Q: The target is a cupin type-2 domain-containing protein from Euryarchaeota: MKAEIKNLIDRGTYRKLPLFEGELPEGSYAQIVEVKPKQTVKKHYHERQYELFYIISGEARLGIGDTEYQAKPGDIFLVKPKTVHWVVNEKDEPFRLFVVKLNYHGDDSVWLE

The starting design is a 77-residue minibinder: MEGLSPEEKEKLRKELEEELRIDKINRKILKKMIKKYKKKVEETGSEIDKLFVEMLEILLKEIKEDIEDIKRMLKEL

Backbone model:
């Protein structure tokens, strides 16, 4: 499924579209994320947040813990709290994914780079 | 667990107990969200809502497994 993406919020290396705003319990968050062509989301982890990624379109290198994946449409990845992860989009097209976050408390990211 | 001092065991026990508390809260939240969005899928047929339910169910399974792992670790301290 490819999302119809309008009014994306630009965060530098990626854009995002929050979903279900006002409908989810506190600490729960859902969004479409689009890593820009040729951009990197640097190594980081979350202290208490779970993240689940569903890849919608594009391809990118995705690091989770000690494992690197070539992430492709239809792939699903789980990132547990305190697990380092990163994304490198080497393509000329956006890398798009549906992200669900649990135990989200805003500024919970610890950046390593 | 083997080779841990009493102080290290107590610190680990407190950390596991807090993680368990949070996991139980998240389990309850996930169950409620799944019920809500399954109903929305029945009403609307929305593909994004269906995908959301599938993702929530994966998270719920992971949380349930983590809860059992923590309970085992706490029993062994």
């Amino acid at each position: 499924m490819k999302a119809e993406i309008k009014n994306l919020i630009d965060r530098g290396t990626y854009r995002k579209l929050p979903l279900f705003e006002g409908e989810l319990p506190e600490g729960s968050y859902a969004q479409i994320v689009e890593v820009k062509p040729k951009q990197t989301v640097k190594k980081h982890y979350h202290e208490r947040q779970y993240e689940l990624f569903y890849i919608i379109s594009g391809e990118a290198r995705l690091g989770i813990g000690d494992t690197e994946y070539q992430a492709k449409p239809g792939d699903i990845f789980l990132v547990k709290p305190k697990t380092v992860h990163w994304v490198v989009n080497e393509k000329d097209e956006p890398f798009r994914l549906f992200v669900v976050k649990l135990n989200y408390h805003g500024d919970d990211s610890v950046w390593l780079e | 667990m083997e080779g841990l001092s009493p102080e290290e065991k107590e610190k680990l026990r407190k950390e596991l107990e807090e993680e368990l508390r949070i996991d139980k809260i998240n389990r309850k939240i996930l169950k409620k969200m799944i019920k809500k969005y399954k109903k929305k899928v029945e009403e609307t047929g929305s593909e994004i809502d269906k995908l959301f339910v599938e993702m929530l169910e994966i998270l719920l399974k992971e949380i349930k497994e983590d809860i059992e792992d923590i309970k085992r670790m706490l029993k062994e301290l």

How does it sit on the target?

A: Every structure and every gain or loss described here is a computational estimate, not a measurement. The binder's second helix lays L51, F52, M55, I58 and L59 across a largely hydrophobic face of the target's strands. Its first helix runs past a target loop, where binder K36, Y37 and K40 make polar contacts with target E23.

Q: How would a binder carrying L30H/L51F fare against the start?

A: Likely far worse. Binder L30 rests on target L102, and binder L51 on target Y54 and F98. The mutant has no reliable pose, so either histidine's polarity or phenylalanine's bulk could be responsible.

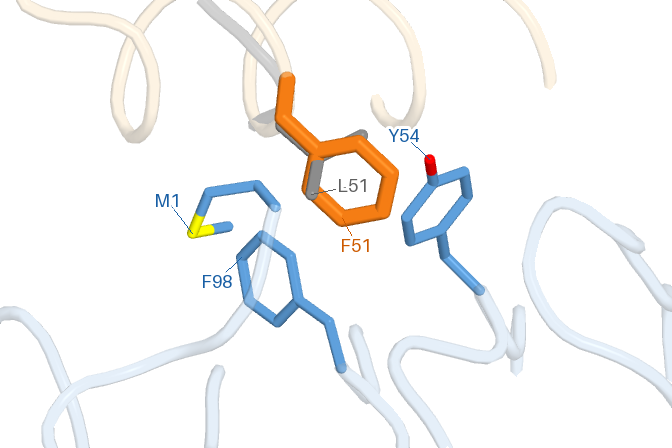
L51F laid onto the earlier pose, with the old side chain gray, the new one orange, and target M1, Y54 and F98 blue. Only one of the repeated predictions is pictured each time, with dashes for its possible hydrogen bonds; the discussion ignores those that don't recur across predictions.

Q: Up, down or flat: binding after M55Y?

A: Sharply down, in the prediction. Binder M55 nestles among target L52, Y54, F98 and V100. Tyrosine leaves the placement uncertain, perhaps because a rigid ring cannot bend to fit as methionine does.

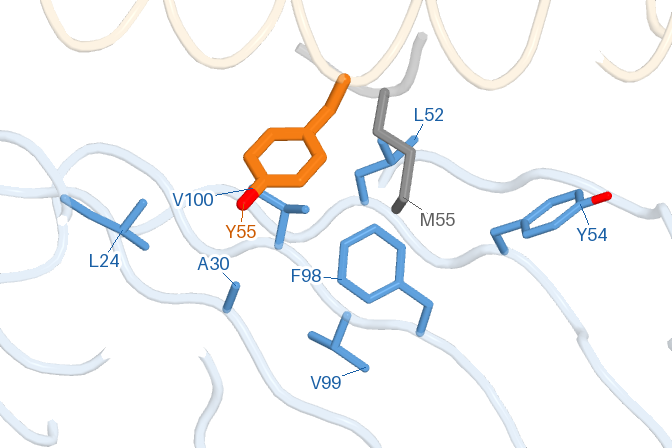
M55Y among target L52, Y54, F98 and V100.

Q: Does binding go down after M55I/E62T?

A: Yes, a steep fall is predicted, with no dependable pose. The changes affect that same methionine site and binder E62's contact with target L78. Both new side chains branch near the backbone, which may fit poorly, but their effects cannot be separated.

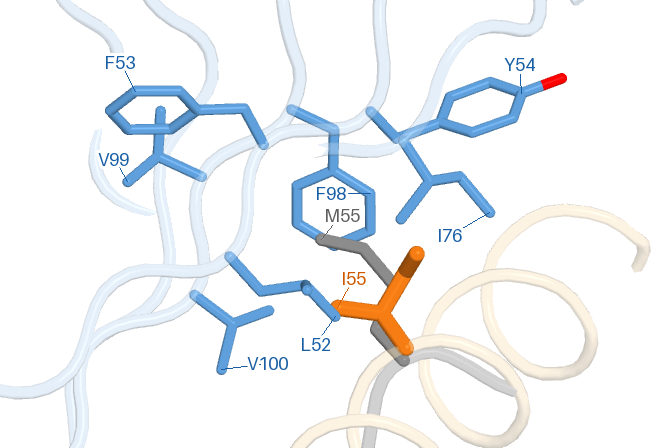
M55I laid onto the earlier pose, near target L52, Y54, F98 and V100.

Q: Is F52Y worth making?

A: Probably not; binding is predicted to fall greatly. Binder F52 sits against target F20, L24, F98 and V100. The mutant cannot be placed reliably, which suggests that this oily patch poorly accommodates an added hydroxyl.

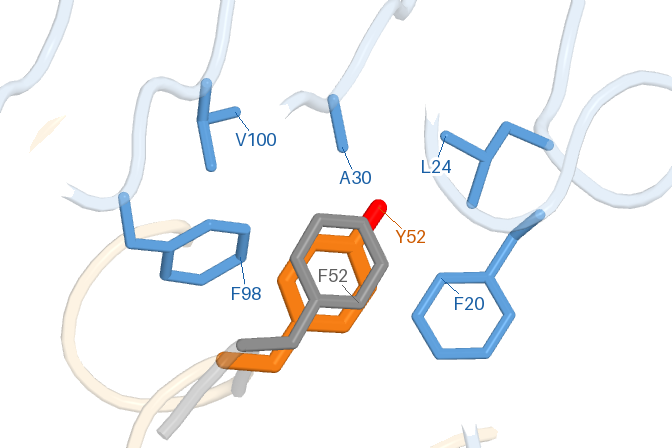
F52Y beside target F20, L24, F98 and V100.

Q: How does binding shift, if at all, with D49I?

A: It is predicted to shift upward. On the second helix, binder D49 only grazes target F20, whereas isoleucine settles against the ring. Trading a charge for hydrocarbon there plausibly helps, even though binder E18 loses its salt bridge to target R48. This mutant becomes the current lead, and D49I carries forward.

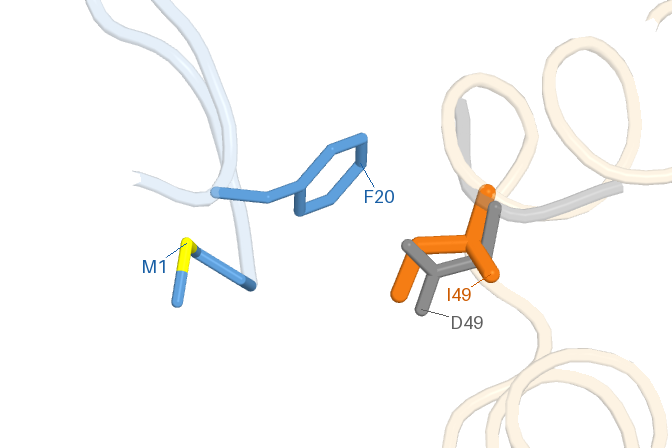
D49I beside target M1 and F20.

Q: Verdict on K36M?

A: Strongly detrimental, as modelled. Binder K36 donates a hydrogen bond to the backbone of target E23. Methionine's side chain cannot, which may explain why no convincing pose emerges.

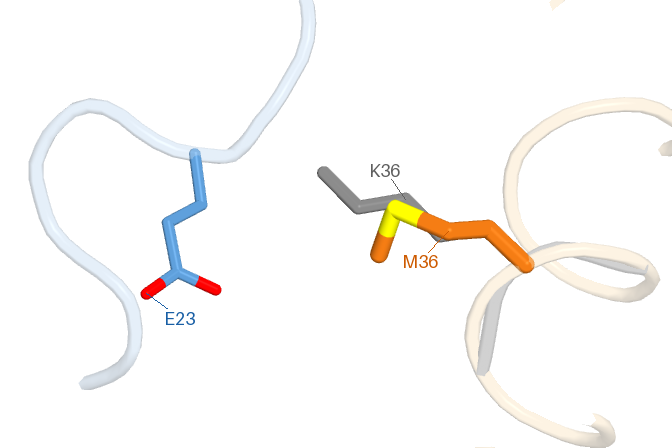
K36M laid onto the earlier pose, beside target E23.

Q: How would L51F alone fare against the current lead?

A: Likely far worse, with the placement unresolved. Leucine lies against target Y54 and F98, and phenylalanine may simply be too large for that spot despite its aromatic neighbours.

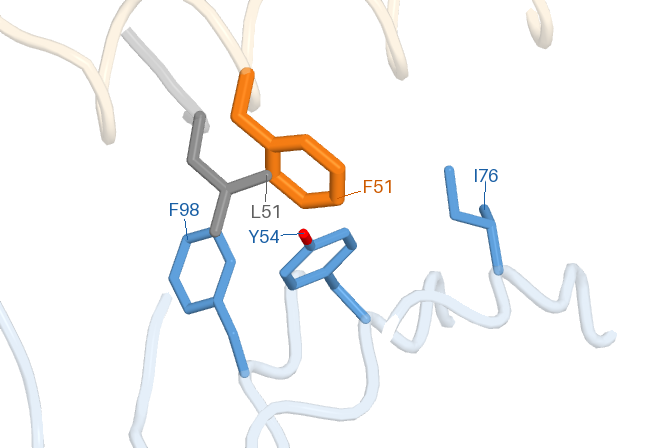
L51F near target Y54, I76 and F98.

Q: After M55F, is binding up, down or flat?

A: Predicted to be far down, without a trustworthy pose. Phenylalanine fares poorly where tyrosine does, between target L52 and F98, so ring shape seems a likelier problem than the hydroxyl.

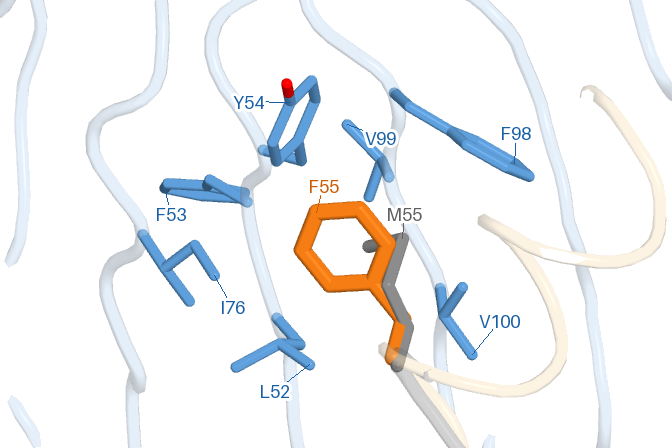
M55F laid onto the earlier pose, among target L52, Y54, F98 and V100.

Q: Does F52L/L59I lower binding?

A: Yes, a large drop is expected. In the current lead, binder F52 also reaches target A30, while binder L59 meets target L52 and V100. The new contacts are uncertain; losing the ring or moving the branch could each loosen the fit.

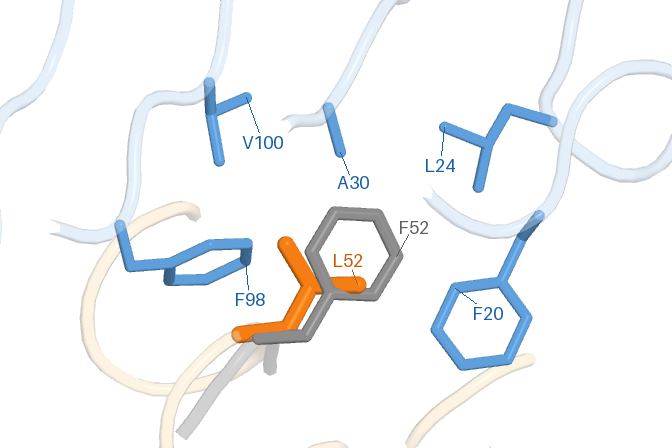
F52L beside target F20, L24, A30, F98 and V100.

Q: What about L51F/E62V? Worth it?

A: Probably not; predicted binding falls heavily, and no clear pose remains. The current lead's E62 touches target Y50 and L78 and forms a salt bridge with target K80. Since L51F is damaging alone, this says little about the valine.

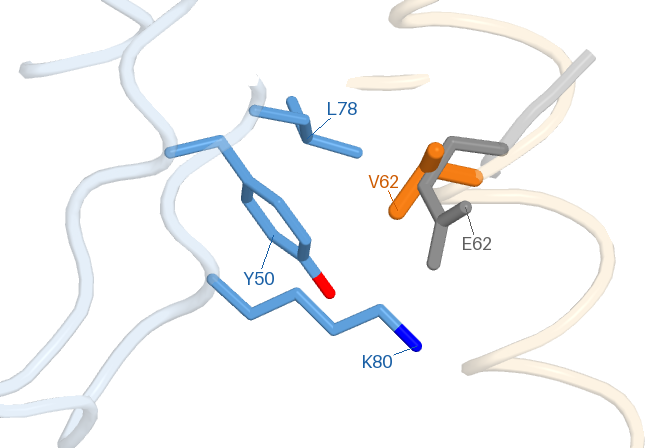
E62V near target Y50, L78 and K80.

Q: Which way does binding shift with S46I/F52M?

A: Far downward, by the estimate. Binder S46 lies in a loop without lasting target contact, so removing the F52 ring from its hydrophobic patch is the more obvious suspect. Neither change is isolated, though, and the mutant's position is unclear.

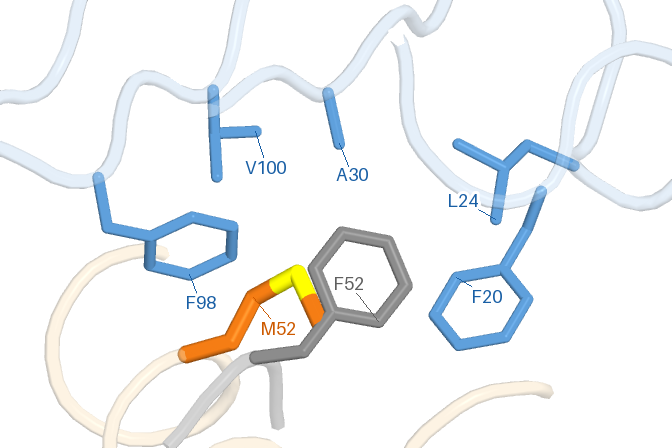
F52M among target F20, L24, A30, F98 and V100.

Q: And the verdict on M33G/E62R?

A: Predicted to be very detrimental, with no settled pose. Glycine removes the side chain lying on target P25 and S28 and may weaken the first helix. Arginine would bring a positive charge near target K80. Either could hurt.

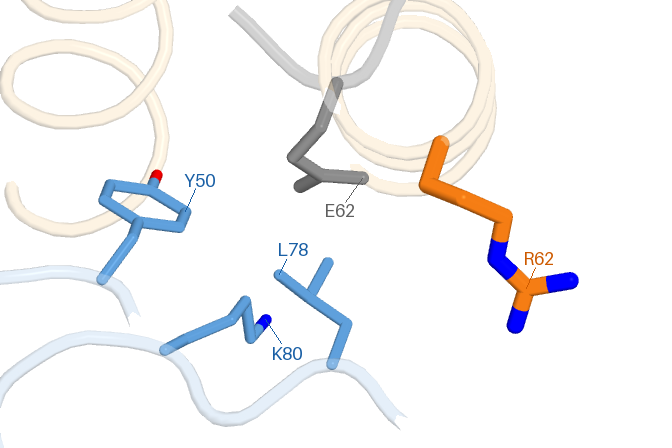
E62R near target Y50, L78 and K80.

Q: How would K36R/E62Q compare with the current lead?

A: Likely much worse. Arginine keeps the hydrogen bond to target E23's backbone. Glutamine still touches target L78 and K80 but loses the salt bridge and the contact with target Y50, while binder D66 pairs with K80 instead. These modest differences do not readily explain so large a fall.

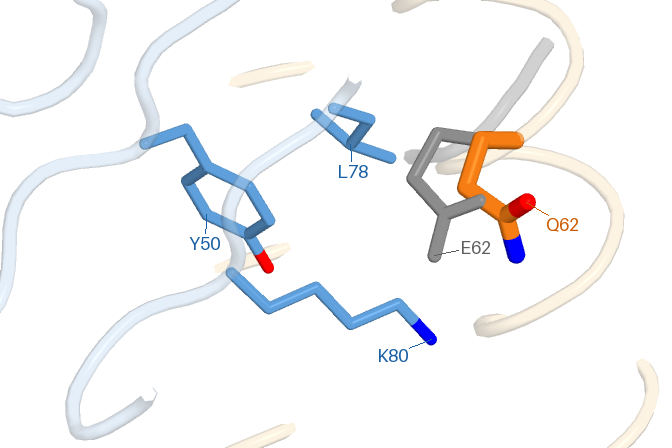
E62Q beside target Y50, L78 and K80.

Q: Up, down or flat with I48W/I49L?

A: Well down, as computed. Binder I48 leans on target F98, and binder I49 on target F20. Tryptophan may crowd its site, or leucine may meet F20 less well; there is no firm pose to tell which.

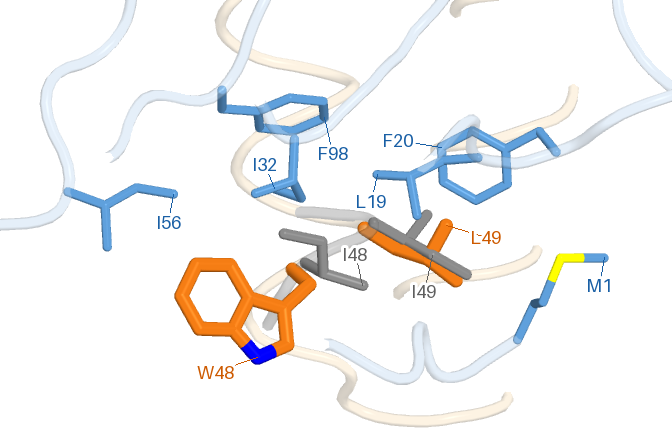
I48W/I49L laid onto the earlier pose, near target L19, F20 and F98.

Q: Does binding drop with L59F/I63L?

A: Yes, it is predicted to drop a long way. Binder L59 contacts target L52 and V100, and binder I63 contacts target Y50 and L102. Both positions stay hydrophobic, yet the pose becomes doubtful, suggesting that shape matters too.

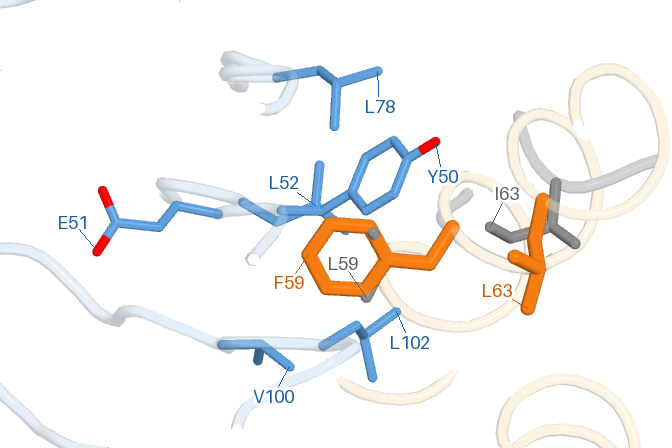
L59F/I63L near target Y50, L52, V100 and L102.

Q: Would I29T/E62V be worthwhile?

A: Probably, yes. A large gain is predicted, and both changes join D49I in the current lead. Threonine keeps isoleucine's contact with target P25. Valine gives up the salt bridge to target K80 but stays against target Y50 and L78, which may prefer a small hydrophobic neighbour. Binder L59 also gains target L102, and binder D66 regains a hydrogen bond to target Y50. Neither change can be credited alone.

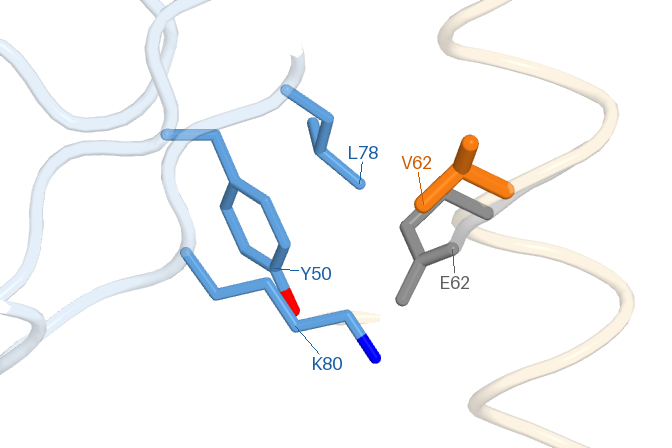
E62V beside target Y50, L78 and K80.

Q: How does binding shift with L59K?

A: Steeply downward, in the prediction. Binder L59 sits among target L52, V100 and L102. Lysine yields no credible pose, probably because burying a charge among those hydrocarbons is costly.

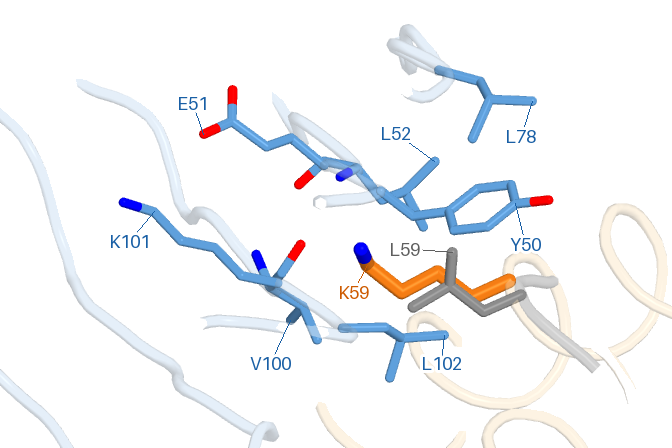
L59K laid onto the earlier pose, near target L52, V100 and L102.

Q: Which design ranks best overall?

A: The one carrying I29T/D49I/E62V, predicted to bind far better than the start: MEGLSPEEKEKLRKELEEELRIDKINRKTLKKMIKKYKKKVEETGSEIIKLFVEMLEILLKVIKEDIEDIKRMLKEL

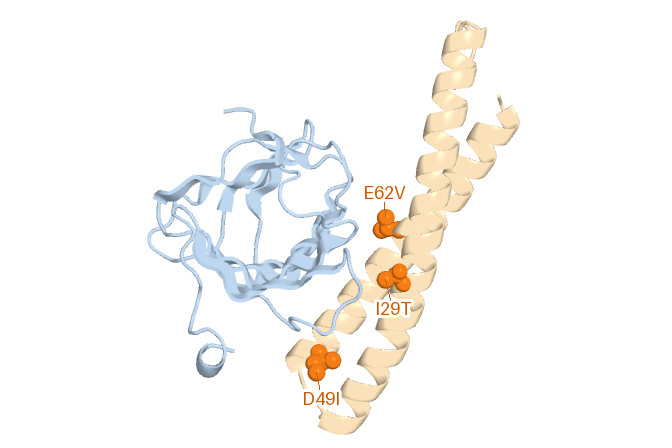
The final complex, with the target pale blue, the binder pale orange and the side chains changed by I29T/D49I/E62V as orange spheres.

Q: What does this target want from a binder?

A: The predictions favor a closely fitted hydrophobic stripe along the binder's second helix: leucine at 51 and 59, phenylalanine at 52 and flexible methionine at 55, flanked by isoleucines at 48, 58 and 63. They also favor isoleucine over aspartate at 49, against target F20, and valine at 62 when paired with threonine at 29. Around that stripe, the best design keeps polar contacts from binder K36, Y37 and K40 to target E23, and from binder D66 to target Y50.

They argue against aromatic rings at binder positions 51 and 55, a hydroxyl on the ring at 52, lysine at 59, and losing the hydrogen-bond donor at 36. The predictions favor hydrophobic side chains of the matching size and shape over ones that are merely bigger.